# Designing a minibinder for tubulin-specific chaperone A

The target is tubulin-specific chaperone A from *Schizosaccharomyces pombe*.

Target sequence: MSNTVRSLVIKTNVVKRIIKDVELAHIDINEAEKRVQSKIDNGEDSAEIEHQKFVLKKHLEALPDALVRLRNATNDLESISSDSAYEGTPELEQANEYLEKAKEVIEKEQTNFPTNGYH

Starting binder: SLRARIRRRVASAVRRAKRLSPSLQERLERDLRAFVLGSGPARADHELQIVVDFLAAVSAGSGEEARAYLGASPEFRAFIEERYPGLLDLRLD

Here is the predicted structure of the unmutated complex.
């Protein structure tokens, strides 16, 4: 009994953490973009600028990876949340809240980072 | 302070994982503290919560749950896979 609700809570928390990771990834990208531009504007060494461009590239690649993880975690949560044993529980209410949030994030990011059948 | 909070939260979570040997607990505590601090101030609270949740799952003996939290952070997953692969199996008991 409690293990079933515990599984719902854990999968909700995983979704919640990945949503936060997507938010932080956008911050990382913005900061890295500003850092590259600032070093260009200041005339810094070309090797340093290329290093910061590589760092930016790594942040840009991390966002699609986070979205794949979010989609998978959202699917897992949605799958178990359909069990009628959870009806009326606050744990299900929280799961549904994060399912909605996750789907909004995925949809918003899909227009920026297509995640077709390649992965 | 952030550093002191991280130290306390990690130490507490590691000590609650009583199925781990004392020497493993001490090494894990040091390494996880360094991992969280190395994430930088903007990410430290985020990574700390993932680390604490992971350690709670380890303490409960739930490999499936512990692996779920690694899905939230590829950096943390890589760290655990490289340095503590036995925790992923959760056959440490």
């Amino acid at each position: 009994m409690s293990n079933t609700v515990r599984s719902l809570v854990i999968k909700t928390n995983v979704v919640k953490r990945i949503i936060k990771d997507v938010e932080l990834a956008h911050i990382d990208i913005n900061e890295a973009e500003k850092r590259v531009q600032s070093k260009i504007d200041n005339g810094e060494d070309s090797a340093e600028i290329e290093h910061q461009k590589f760092v930016l590239k790594k942040h840009l690649e991390a966002l699609p990876d986070a979205l794949v993880r979010l989609r998978n975690a959202t699917n897992d949560l949605e799958s178990i949340s359909s069990d009628s044993a959870y009806e009326g529980t606050p744990e299900l209410e929280q799961a549904n809240e994060y399912l909605e949030k996750a789907k909004e994030v995925i949809e918003k990011e899909q227009t920026n980072f297509p995640t077709n059948g390649y992965h | 302070s952030l550093r002191a909070r991280i130290r306390r939260r990690v130490a507490s979570a590691v000590r609650r994982a009583k199925r781990l040997s004392p020497s493993l607990q001490e090494r894990l505590e040091r390494d996880l503290r360094a991992f969280v601090l190395g994430s930088g101030p903007a990410r430290a609270d985020h990574e700390l919560q993932i680390v604490v949740d992971f350690l709670a799952a380890v303490s409960a003996g739930s490999g499936e749950e512990a692996r779920a939290y690694l899905g939230a952070s590829p950096e943390f997953r890589a760290f655990i896979e490289e340095r503590y692969p036995g925790l992923l199996d959760l056959r440490l008991d």

All structures and outcomes here are computed rather than measured, so read every effect on binding as a prediction.

## Binder helices 2, 3 and 4

Q: What does A60G+E65A, in helices 3 and 4, do to the starting binder?

A: The mutant scores just as poorly, and the start remains the running best. Neither design docks convincingly, so there are no reliable contacts to compare.

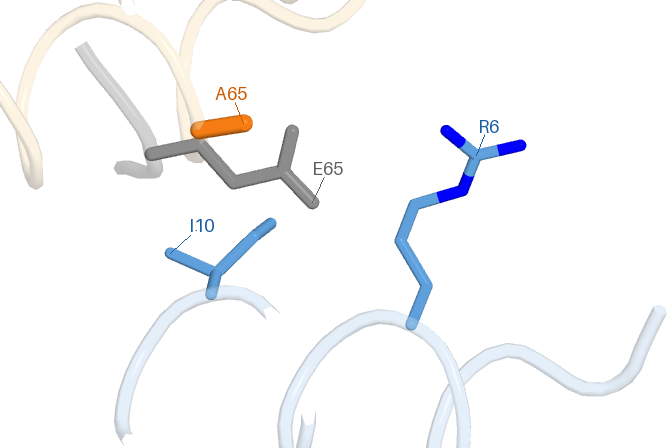
E65A with target Arg6 and Ile10, showing the old side chain in gray, the new one in orange and target residues in blue. Throughout, dashed lines are the polar contacts of just the one model drawn; the text follows the consensus of the predictions, so the two can differ.

Q: How does Q25R+Q49D+I50T, in helices 2 and 3, fare?

A: Predicted affinity increases, making this the running best. The binder now has a credible placement, with its Asp49 and Thr50 grazing target Arg17, while its Arg25 makes no lasting contact. A negative charge near that arginine may help, but the three substitutions are not tested separately.

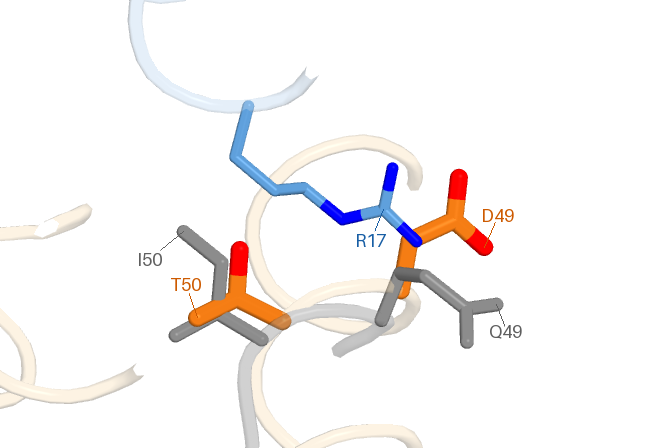
Q49D+I50T with target Arg17.

## Along binder helix 4

Q: What follows from G71Y+A72G?

A: The score is essentially unchanged, and the running best stays. Binder Gly71 and Ala72 both made backbone hydrogen bonds to target Arg69, and Ala72 rested against target Arg17. In a shifted pose, Tyr71 leans on that Arg69 and Gly72 makes a backbone hydrogen bond to Arg17.

Binder Asp49 gains a salt bridge to target Lys20, and binder Thr50 presses against Arg17 and hydrogen-bonds to it. Meanwhile, binder Arg43, Asp53 and Glu65 lose contacts with target Leu24, Arg17 and Ile10, respectively. The gains and losses plausibly cancel.

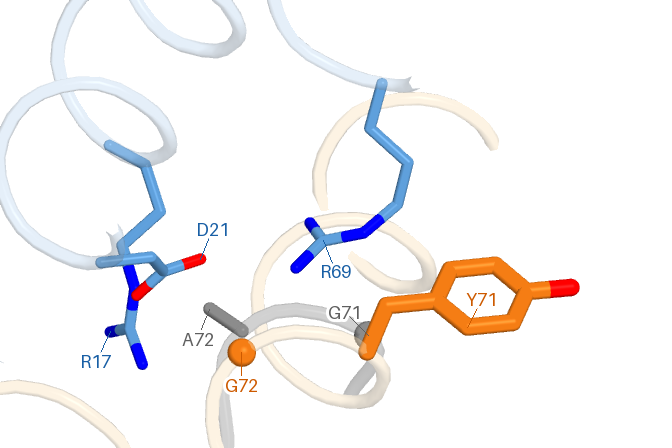
G71Y+A72G with target Arg17, Asp21 and Arg69, the old binder superimposed on the new pose.

Q: What is the effect of E65F+Y69D?

A: It is predicted to be very harmful and is dropped. Binder Glu65 had formed a salt bridge with target Arg6 and touched Ile10. Binder Tyr69 had covered target Ile10, Asn13 and Val14, hydrogen-bonding to Asn13. The mutant has no reliable placement, perhaps because it removes a charge pair and puts a carboxylate at a largely nonpolar patch.

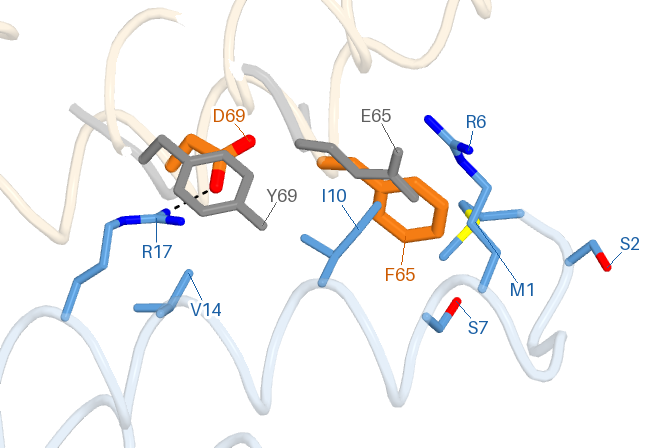
E65F+Y69D with target residues including Arg6, Ile10, Val14 and Arg17.

## Across binder helices 3 and 4

Q: How does H46R+E65V compare?

A: It is far inferior by the score and is discarded, with no dependable pose. Binder His46 had nestled among target Arg17, Lys20 and Leu24, with a hydrogen bond to Asp21. An arginine there may be repelled by the two positive neighbors, while valine at binder position 65 cannot keep the salt bridge to target Arg6.

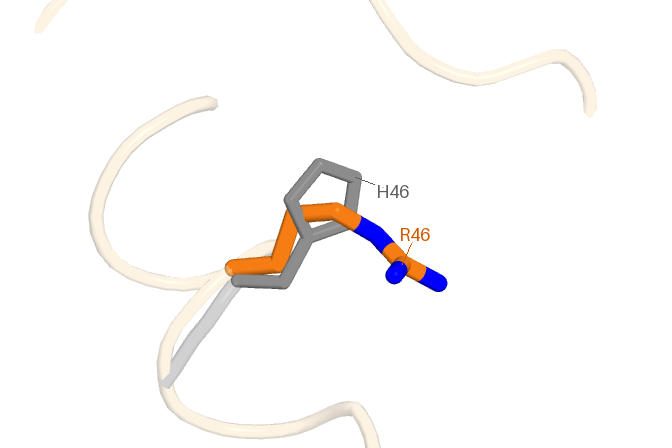
H46R, with the old binder superimposed on the new pose and no target residue near enough to draw.

Q: What happens with R43F+Y69R+A72R?

A: Predicted affinity decreases sharply, so the running best stands. The docking becomes uncertain. Binder Arg43 had lain against target Leu24 and paired with Asp28, a charge interaction phenylalanine cannot supply. Replacing binder Tyr69 and Ala72 also removes the ring over target Ile10 and Val14 and adds positive charge where target Arg17 sat. Any of these could contribute.

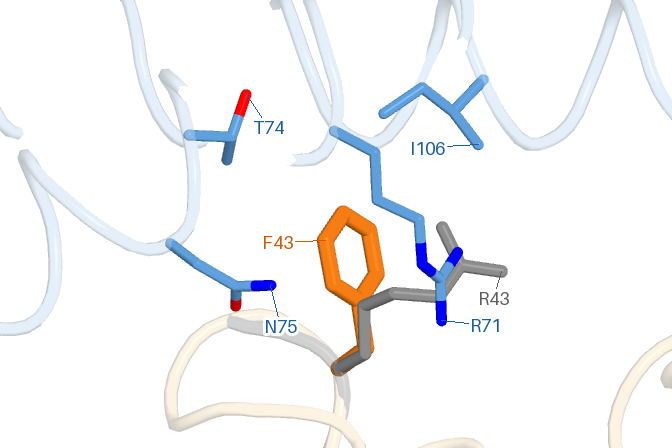
R43F with target Arg71, Thr74, Asn75 and Ile106, the old binder superimposed on the new pose.

Q: And R43Y+A60W, both in helix 3?

A: The pair is predicted to be harmless, but brings no clear gain and is not kept. Binder Tyr43 still touches target Leu24 and replaces the salt bridge to Asp28 with a hydrogen bond. Binder Trp60 lies against target Arg6, which alanine had only brushed. Target Arg17 loses its salt bridge to binder Asp53 but gains one to Glu47, plus hydrogen bonds to His46. These exchanges appear to balance.

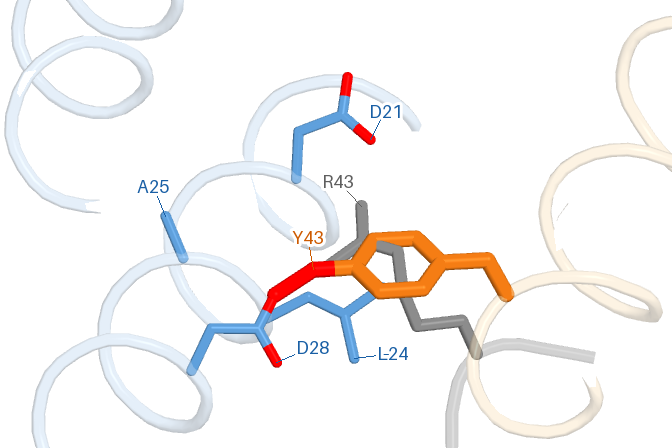
R43Y with target Asp21, Leu24, Ala25 and Asp28.

Q: Where does T50I+G71S lead?

A: The mutant is superior by the score and becomes the running best. The binder's restored Ile50 sits against target Arg17 more fully than threonine did, plausibly because arginine's hydrocarbon stem suits a nonpolar neighbor. Binder Ser71 lightly touches target Val14, Ile18 and Arg69, without glycine's backbone hydrogen bond. New salt bridges, from binder Arg43 to target Asp21 and binder Asp49 to target Arg17, may also contribute.

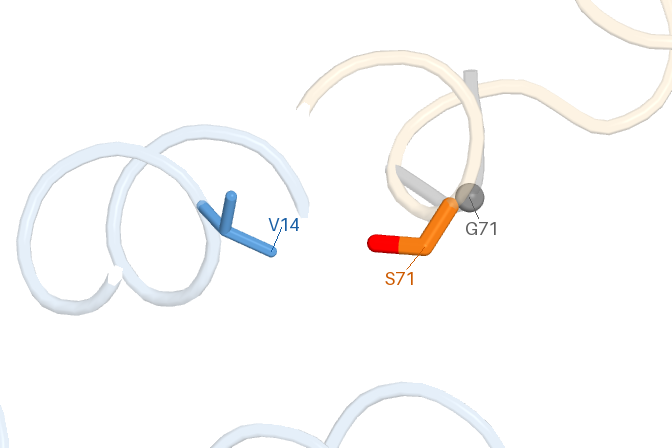
G71S with target Val14.

Q: What comes of H46Y+D49Q+E65D?

A: Predicted affinity holds about level, and the running best is retained. Like the histidine, binder Tyr46 contacts target Arg17, Lys20, Asp21 and Leu24. Binder Gln49 stays against Arg17 but gives up the salt bridge. Binder Asp65 still pairs with target Arg6 and touches Ile10, suggesting that a shorter acid can serve here.

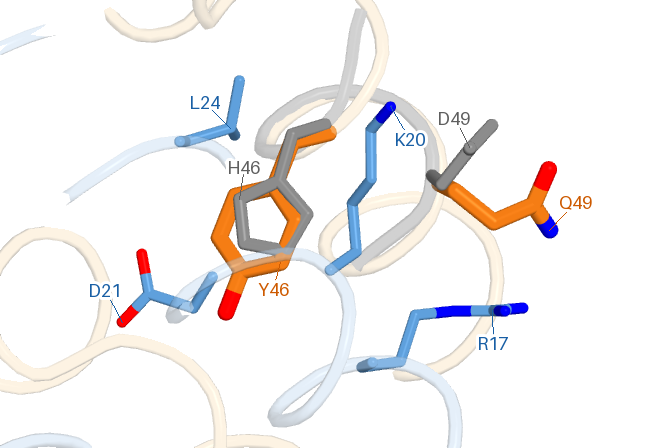
H46Y+D49Q with target Arg17, Lys20, Asp21 and Leu24.

Q: How does the design respond to Y69L+S71G?

A: Predicted affinity decreases steeply, and the mutant is set aside. No trustworthy pose remains. Leucine is nonpolar, but lacks the ring that covered target Ile10 and Val14 and has no hydroxyl to offer Asn13. Binder Ser71 made only light contacts, and an earlier running best had glycine there, so losing the tyrosine is the likelier cause.

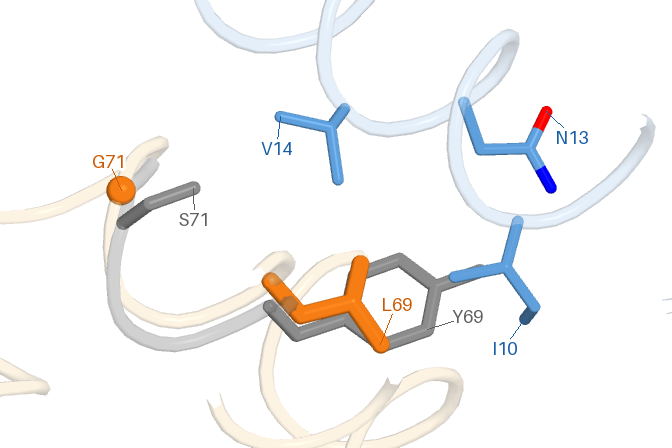
Y69L+S71G with target Ile10, Asn13 and Val14.

## A binder loop and helix 2

Q: What about A17V+L37E, in a loop and helix 2, respectively?

A: This pair is predicted to be helpful and joins the running best. Neither position has a steady target contact before or after. Binder Ser71 gains a backbone hydrogen bond to target Arg69, but the contacts do not explain how the substitutions produce the improvement.

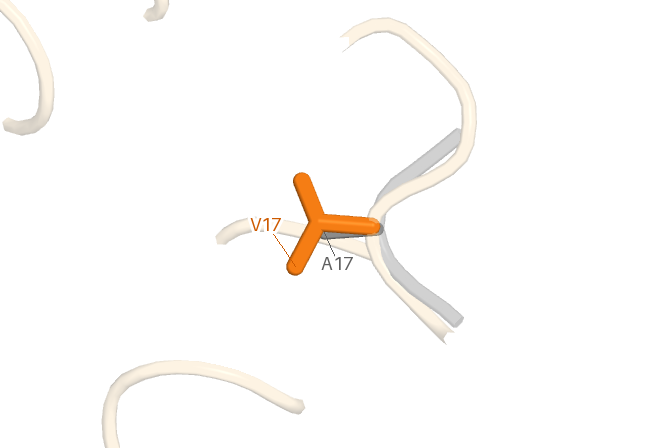
A17V, with no target residue near enough to draw.

## Facing target Arg17 and Arg6

Q: What does D53Q+A72F do?

A: By the score it is far inferior, and it is not adopted. Binder Asp53 had made a salt bridge to target Arg17, with binder Ala72 tucked against the same residue. The mutant cannot be placed with confidence. The lost charge, crowding by phenylalanine, or both could be responsible.

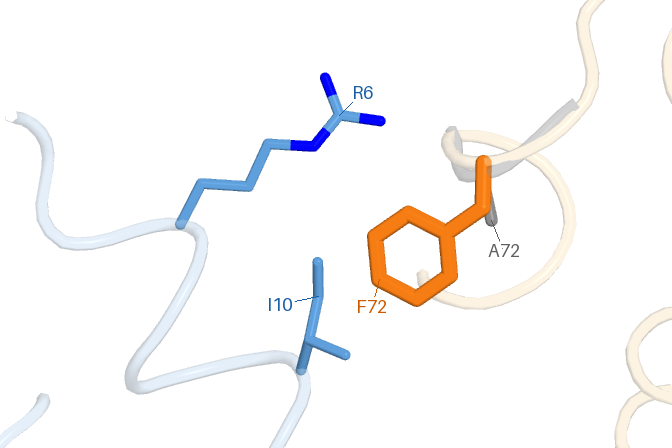
A72F with target Arg6 and Ile10, the old binder superimposed on the new pose.

Q: How does D53E+E65Q+A68V turn out?

A: It is predicted to be very harmful, leaving the running best in place. Its docking is unreliable. Lengthening binder Asp53 may disturb the pairing with target Arg17, and neutralizing binder Glu65 forfeits the salt bridge to target Arg6. Valine might also crowd target Ile10 and Val14, which binder Ala68 just reached.

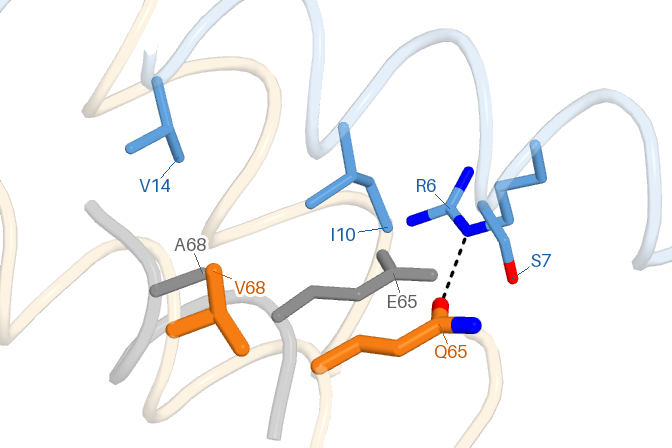
E65Q+A68V with target Arg6, Ser7, Ile10 and Val14.

Q: What does A60G+E65A do when applied to the present running best?

A: Predicted affinity decreases, and the pair is rejected. Binder position 60 skims target Arg6 either way. Binder Ala65 still touches target Ile10 but loses Arg6, and binder Ala72 loses contact with target Arg17. The missing salt bridge is a likely cause. The same substitutions made no difference at the start, presumably because there was no settled interface to damage.

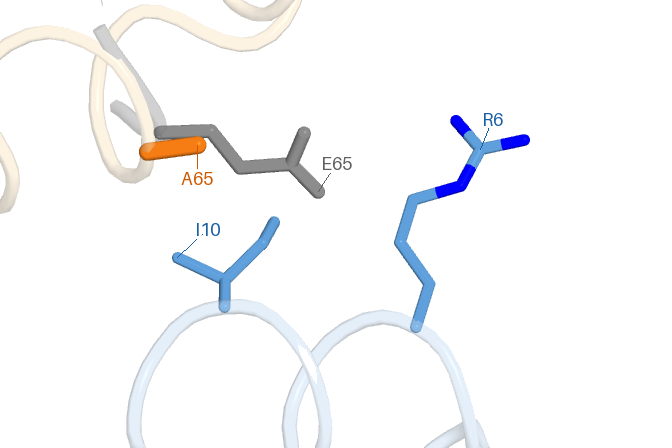
E65A with target Arg6 and Ile10.

## The whole interface

The overall best design is A17V+Q25R+L37E+Q49D+G71S. It is far superior to the start by the score, and its interface is predicted with moderate confidence.

Final binder: SLRARIRRRVASAVRRVKRLSPSLRERLERDLRAFVEGSGPARADHELDIVVDFLAAVSAGSGEEARAYLSASPEFRAFIEERYPGLLDLRLD

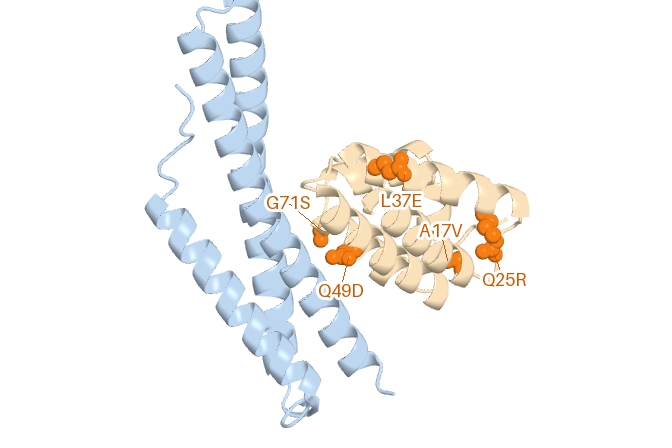
The final complex, with the target pale blue, the binder pale orange and side chains that differ from the start as orange spheres.

On binder helix 3, the predictions favor surrounding target Arg17 with acids at positions 49 and 53 and a nonpolar isoleucine at 50. They favor binder Arg43 for pairing with target Asp21 and Asp28, and a ring such as His46 against target Lys20 and Leu24. Tyrosine at 43 or 46 and glutamine at 49 are tolerated in the combinations tried.

On binder helix 4, they favor an acid at 65 for target Arg6, tyrosine at 69 for target Ile10, Asn13 and Val14, and a small residue at 72 beside target Arg17. A backbone hydrogen bond from binder Ser71 and contact from Pro74, in helix 5, engage target Arg69.

The predictions disfavor mutants that remove the binder's charge at 65, replace Tyr69 or Asp53, put arginine at 46, or add bulk at 72, although each of these changes is tested only alongside others.